Client: What surface does the binder cover?

Consultant: A largely hydrophobic patch of helices and loops on a TerB family tellurite resistance protein from Bacteroidota. All structures and binding effects here are inferred by computation, not observed.

Client: Here is the target: MLYQLQKLSEEERIAVQQSPVWVTLLIACADHDIDESEIDRAKEIVHIKSFATQNDVKHLYKDLDSHIDQEIDNALRSLPANGNERLVLLEEHIAKLNNILPKLDSTYASQLYDSLLSLAVSVAQSEGGIFGIQRISLYEKQYIHLPMLHKP

And the starting nanobody, numbered sequentially rather than by antibody convention: QVQLQESGGGLVQAGGSLRLSCTTSGFTSRVYVNSWFRQAPGEEREFVGAIWEIIDGTDYADSVEGRFTISRDNAKNTFYLQMNSLKTEDTAVYYCARIDLLDVDGDPSLDDFVWGQGTQVTVSS

Predicted starting complex, target first:
């Protein structure tokens, strides 16, 4: 168990631990189809974050990296086939953190929030950028700032 | 309001170094890119490089790669352009700029940036 999450209930810990998967799927499903290339990109980013992150959020990514394939598969199976209904549920999963982040150490909560934004932006990027800005689709722009999640 | 102010320009000999600073204020979002551009007389503004706020990454124009480095000090709301191995063709007015990705429809254009006022860099031979 990650020590930053010790004061949370089991349900709350699971919501935190699954949040990178929900963020990944929010972006990968933004246009109502499931973008498998973005899911693959997210797995790579989570793997990098498990080693390169310089704060305690590293441990969350290290744990997820060990079973990310199964977590994504389980998450997809739990979601409806309808694209709009799927996005609503994805937003609800992420929004659960709004009641959880205030319970965490404030530095850790801020770092977790920043890491989820970083993940969303990194998953959304595509080839063909200009001015040092890689393209992000119009569907994804509405989600990359995680509007359902309050900044701690 | 996002506001940007450059400083650190001046006259420097070829082969020398100079560091520009851009002080920023008025941030409302975490999904933005801070950039440096330059403009020589009679030419259009040219991308120099960029640094992302939320992801760990920089990008540079081919003409400056390996010689210029962008960095930031978030405690001071400042980002920097370190220019090394300067050449006479680096002479230009340098602008810092910021773009919020949420404000852009389609591909970014120069009109989507918030611009500083510019600082002159002159490289003499």
């Amino acid at each position: 168990m990650l020590y930053q999450l010790q004061k949370l209930s089991e349900e709350e810990r699971i919501a935190v631990q699954q949040s990178p998967v929900w963020v990944t799927l929010l972006i990968a499903c933004a246009d109502h189809d499931i973008d498998e290339s973005e899911i693959d990109r997210a797995k790579e980013i989570v793997h990098i974050k498990s080693f390169a992150t310089q704060n305690d959020v590293k441990h969350l990514y290290k744990d997820l990296d060990s079973h990310i394939d199964q977590e994504i598969d389980n998450a997809l199976r739990s979601l409806p086939a309808n694209g709009n209904e799927r996005l609503v549920l994805l937003e609800e999963h992420i929004a659960k953190l709004n009641n959880i982040l205030p319970k965490l150490d404030s530095t850790y909560a801020s770092q977790l929030y920043d890491s989820l934004l970083s993940l969303a932006v990194s998953v959304a990027q595509s080839e063909g950028g200009i001015f040092g800005i890689q393209r992000i689709s119009l569907y994804e722009k509405q989600y990359i700032h995680l509007p359902m999640l309050h900044k701690p | 309001q996002v506001q940007l102010q450059e400083s650190g320009g001046g006259l420097v000999q070829a082969g020398g170094s100079l560091r520009l600073s851009c002080t920023t204020s008025g941030f409302t979002s975490r999904v933005y890119v801070n950039s440096w551009f330059r403009q020589a007389p009679g030419e259009e503004r040219e991308f120099v490089g960029a640094i992302w706020e939320i992801i760990d990454g920089t990008d540079y124009a081919d003409s400056v790669e390996g010689r210029f480095t962008i960095s930031r000090d978030n405690a001071k709301n400042t980002f920097y352009l370190q220019m090394n191995s300067l050449k006479t063709e680096d002479t230009a007015v340098y602008y810092c700029a910021r773009i919020d990705l949420l404000d852009v429809d389609g591909d970014p254009s120069l009109d989507d940036f918030v611009w500083g006022q510019g600082t002159q860099v002159t490289v003499s031979s």

What do binder mutations R30->A, I55->L and L102->D do?

Consultant: Predicted affinity is far lower, with no reliable pose. Alanine cannot keep R30's salt bridge to target D114, and aspartate puts charge where L102 meets target I144 and H145. Either could matter, as could reshaping I55.

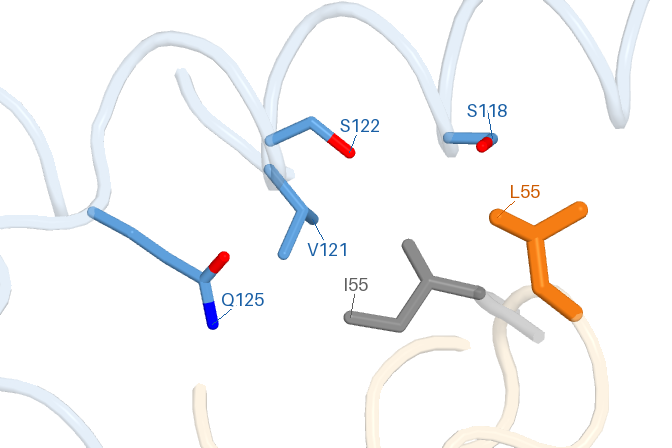
I55->L overlaid on the earlier pose near target S118 and V121, with the old side chain gray, the new orange and target residues blue. These views use one predicted model apiece and draw its polar contacts as dashes; the text counts only contacts that most of the models share.

Client: And I54->V, G106->R and S109->L?

Consultant: The calculation strongly disfavors them. Binder I54 lies against target D114, L117, S118 and V121, G106 has a backbone hydrogen bond to target K141, and S109 grazes target F131. The new contacts are uncertain, and no mutation can be singled out.

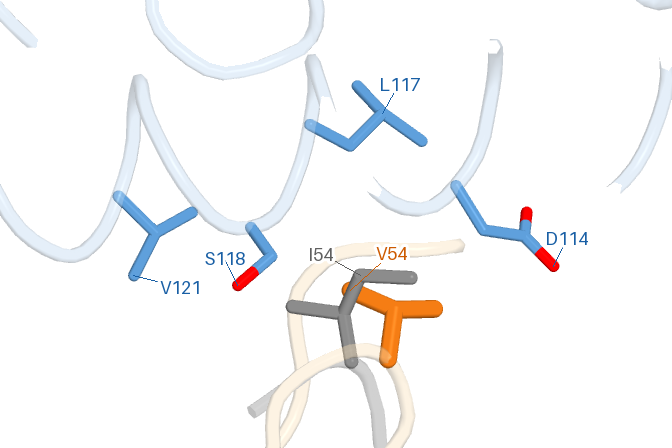
I54->V beside target D114, L117, S118 and V121.

Client: What about I54->Y, I55->T, D59->K and F113->V?

Consultant: This design is predicted to bind much more weakly, without settling into place. Tyrosine may crowd the target helix, threonine and valine offer less hydrophobic surface, and lysine reverses the charge beside target G132.

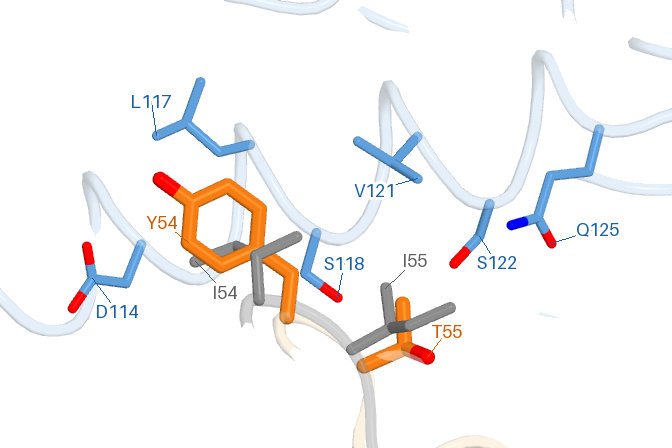
I54->Y and I55->T near target L117, S118 and V121.

Client: V33->L, V104->Y and F113->W?

Consultant: The modelled interface deteriorates sharply. The original residues meet target I133, K141 and F131, respectively. Every replacement is larger, so crowding is plausible, though no dependable pose shows it.

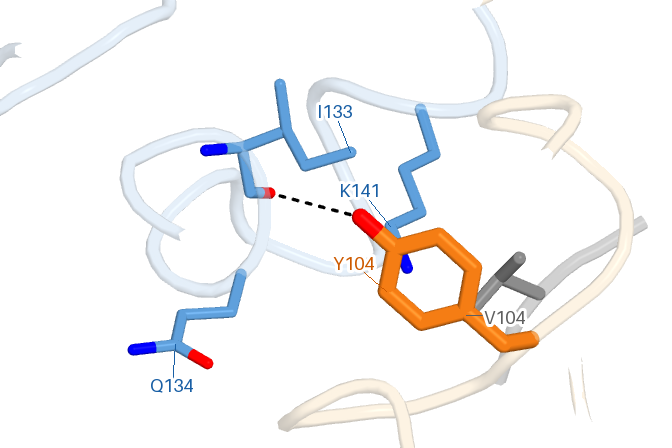
V104->Y with target I133, Q134 and K141.

Client: How do I54->W, D59->S and D107->Q fare?

Consultant: They are expected to reduce affinity greatly, and the placement becomes unclear. Neutral glutamine cannot preserve D107's salt bridge to target R135, while tryptophan may be too bulky against the helix.

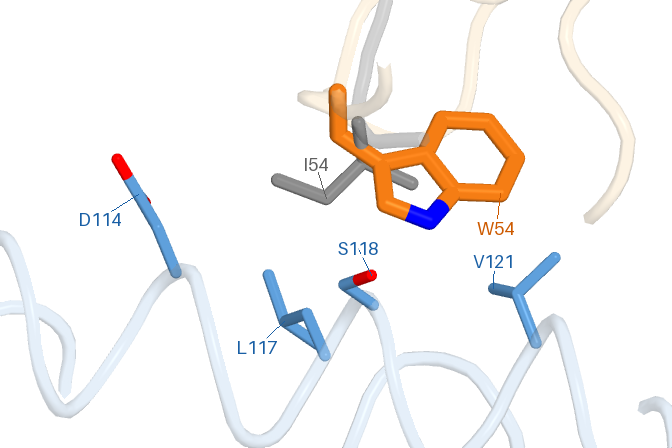
I54->W overlaid on the earlier pose near target L117, S118 and V121.

Client: And W52->S, I55->N and D105->N?

Consultant: Predicted affinity is much lower. Binder W52 and I55 both cover target V121, whereas D105 is peripheral. Smaller polar residues may leave that valine exposed, but their contacts are unresolved.

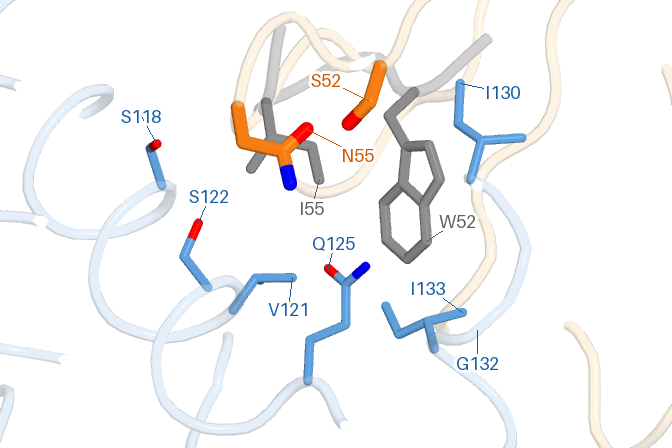
I55->N and W52->S near target S118, V121 and Q125.

Client: What about I55->H alone?

Consultant: It is heavily disfavored by the calculation. Isoleucine rests against target S118 and V121; with histidine, no convincing complex forms. A flat, polar ring probably fits this spot poorly.

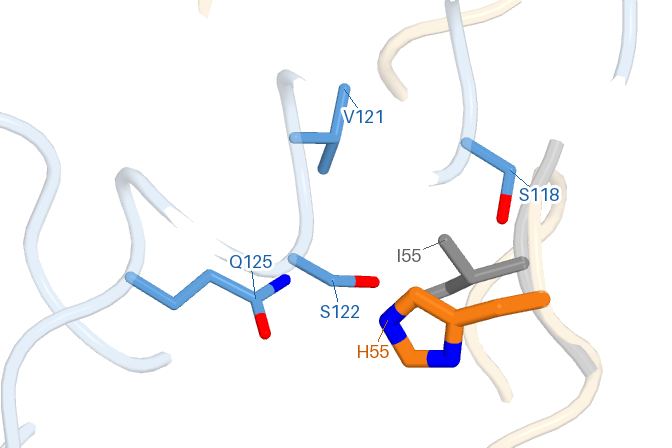
I55->H beside target S118, V121, S122 and Q125.

Client: V31->W, L101->I and S109->V?

Consultant: The design is predicted to bind far more weakly, so the starting sequence remains the incumbent. Binder V31 contacts target I144 and H145, and L101 contacts target I133. Tryptophan might overfill its site, but without a trustworthy pose the cause stays open.

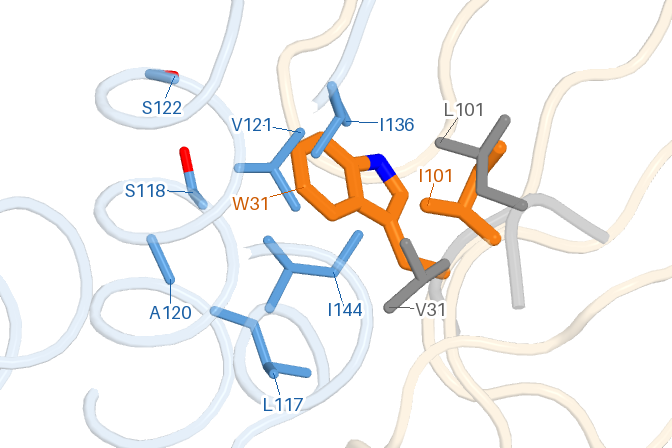
V31->W and L101->I overlaid on the earlier pose near target V121, I136 and I144.

Client: And F113->Y?

Consultant: Predicted affinity is higher, making this the incumbent. Tyrosine keeps the aromatic contact with target F131. Elsewhere, binder W52 gains contact with target I133 and binder D107 with target I130, while binder F47 loses target G132. The added hydroxyl has no evident target partner, so the benefit may come from subtle repositioning.

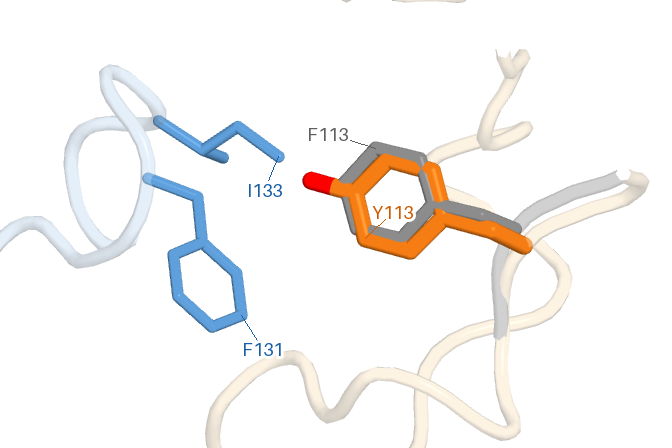
F113->Y with target F131 and I133.

Client: With that tyrosine carried forward, what does W52->T do?

Consultant: The modelled interface deteriorates severely, leaving no credible arrangement. Tryptophan covers target V121 and I133 and hydrogen-bonds to the backbone of G132. Threonine is perhaps too short to replace those interactions or reach others.

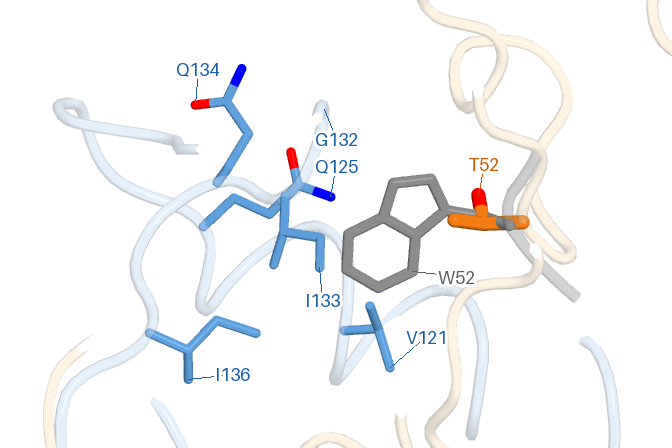
W52->T overlaid on the earlier pose near target V121, G132 and I133.

Client: What about W52->Y, I54->V and G106->F?

Consultant: They are expected to reduce affinity substantially. Tyrosine may not reproduce tryptophan's hydrogen bond, valine trims a helix contact, and phenylalanine adds bulk where glycine skirts target R135 and K141. The pose is too uncertain to distinguish these possibilities.

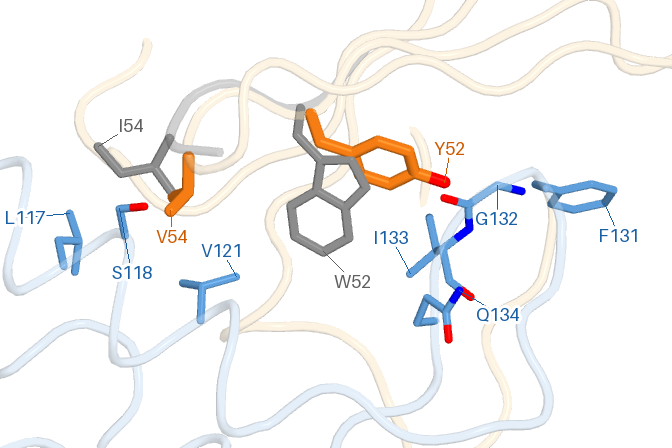
I54->V and W52->Y overlaid on the earlier pose near target L117, V121 and I133.

Client: And S109->V by itself?

Consultant: Predicted affinity is far lower, with no well-defined complex. Serine only brushes target F131, so contacts do not explain this. A branched hydrophobic side chain might disturb the binder's CDR3 loop. It may also have hurt the earlier design containing V31->W.

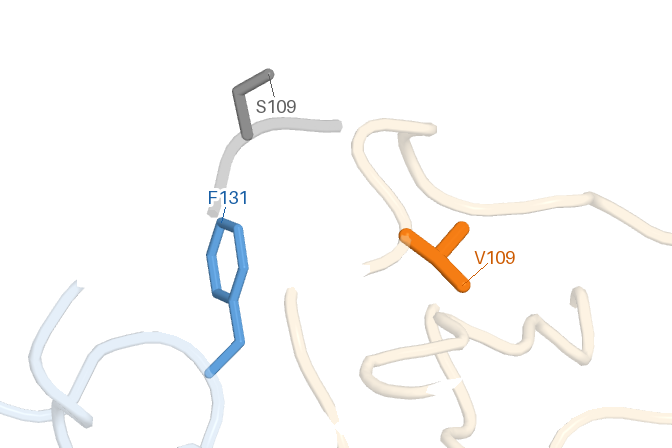
S109->V overlaid on the earlier pose beside target F131.

Client: R30->H, L102->I and Y113->W?

Consultant: The calculation strongly disfavors this design and cannot place it reliably. Histidine is unlikely to maintain the salt bridge to target D114. The other mutations alter the shapes presented to target I144, H145 and F131, and similar chemistry need not mean similar fit.

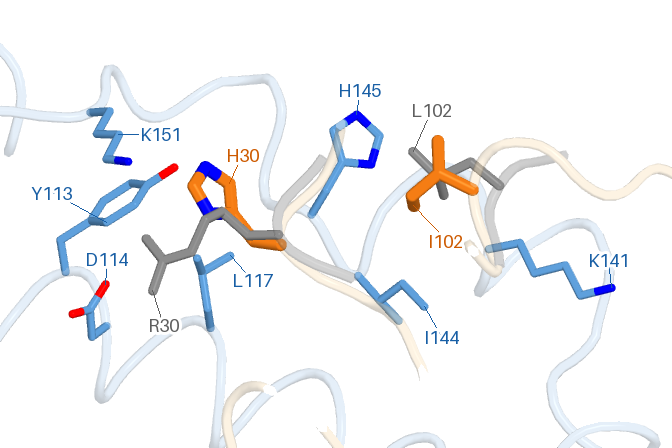
R30->H and L102->I near target D114, L117, I144 and H145.

Client: How about I54->V, L101->I and G106->E?

Consultant: This design is predicted to bind more tightly and becomes the incumbent. V54 retains target L117, S118 and V121 but releases D114, while I101 still meets target I133. E106 only skims target R135 and K141; its negative charge may suit them, though no salt bridge appears.

Meanwhile, binder R30 leaves target D114 and L117, lying against target H145 and hydrogen-bonding to its backbone and to the target's own Y113. Binder I99 loses target I133. No single mutation earns the credit, and I54->V also occurs in disfavored designs.

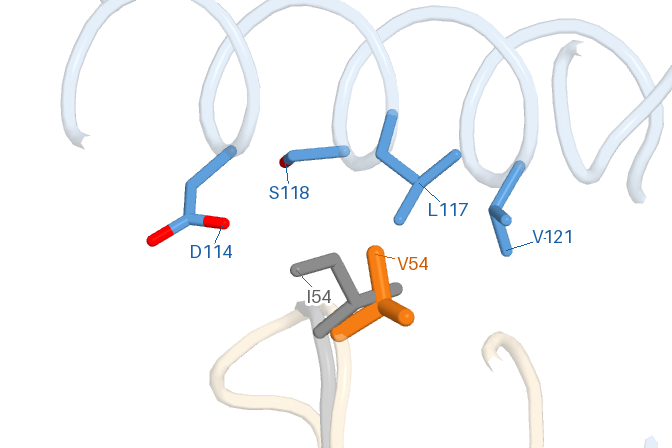
I54->V with target D114, L117, S118 and V121.

Client: From there, what do V31->F, W52->Q, G57->S and S109->E do?

Consultant: The modelled interface improves, and all are kept. F31 holds valine's contacts with target V121, I144 and H145 and also reaches L117, plausibly filling the hydrophobic patch better. Q52 trades tryptophan's contacts for a hydrogen bond to target Q125, which the shorter threonine might not reach. Binder positions 57 and 109 have no persistent target contact before or after. Binder R30 returns to its salt bridge with target D114, giving up target Y113 and H145. The individual contributions cannot be separated.

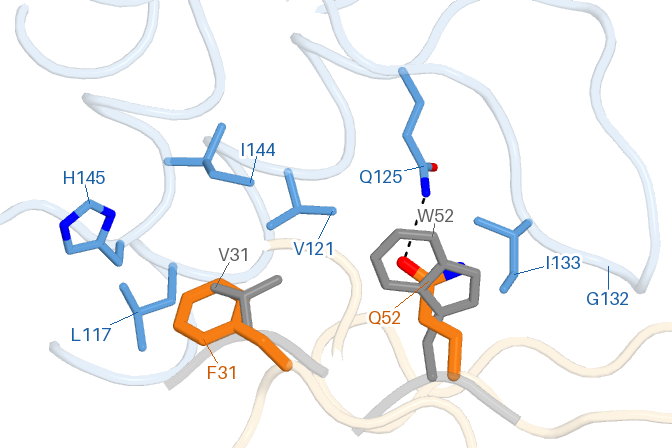
V31->F and W52->Q near target L117, V121, Q125, I144 and H145.

Client: Which design is best overall?

Consultant: That one, with a confidently modelled interface and far higher predicted affinity than the start. It carries V31->F, W52->Q, I54->V, G57->S, L101->I, G106->E, S109->E and F113->Y.

Its sequence is: QVQLQESGGGLVQAGGSLRLSCTTSGFTSRFYVNSWFRQAPGEEREFVGAIQEVIDSTDYADSVEGRFTISRDNAKNTFYLQMNSLKTEDTAVYYCARIDILDVDEDPELDDYVWGQGTQVTVSS

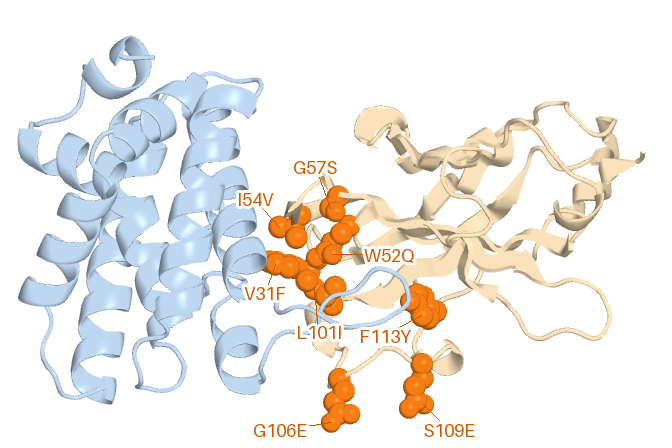
The whole final complex, with the target pale blue, the binder pale orange and side chains differing from the start as orange spheres.

Client: So what does this target want from a binder?

Consultant: The predictions favor hydrophobic cover over two areas. On the target loop, F131 is surrounded by binder F37, F47, P108, L110 and Y113, while binder V33 meets target I133. The tyrosine is the only gain traced to a single mutation. Across target L117, V121 and I144, they favor aromatic F31 with aliphatic V54, I55 and L102.

Polar partners complete the modelled interface: binder R30 with target D114, binder D107 with target R135, binder Q52 with target Q125, and a backbone hydrogen bond between binder V104 and target K141.

The clearest things to avoid in the binder are histidine at 55, threonine at 52 and valine at 109, each strongly disfavored alone. Large aromatics at 54, tryptophan at 113 and removing the salt-bridging charges are also suspect, though that evidence comes only from combined mutations.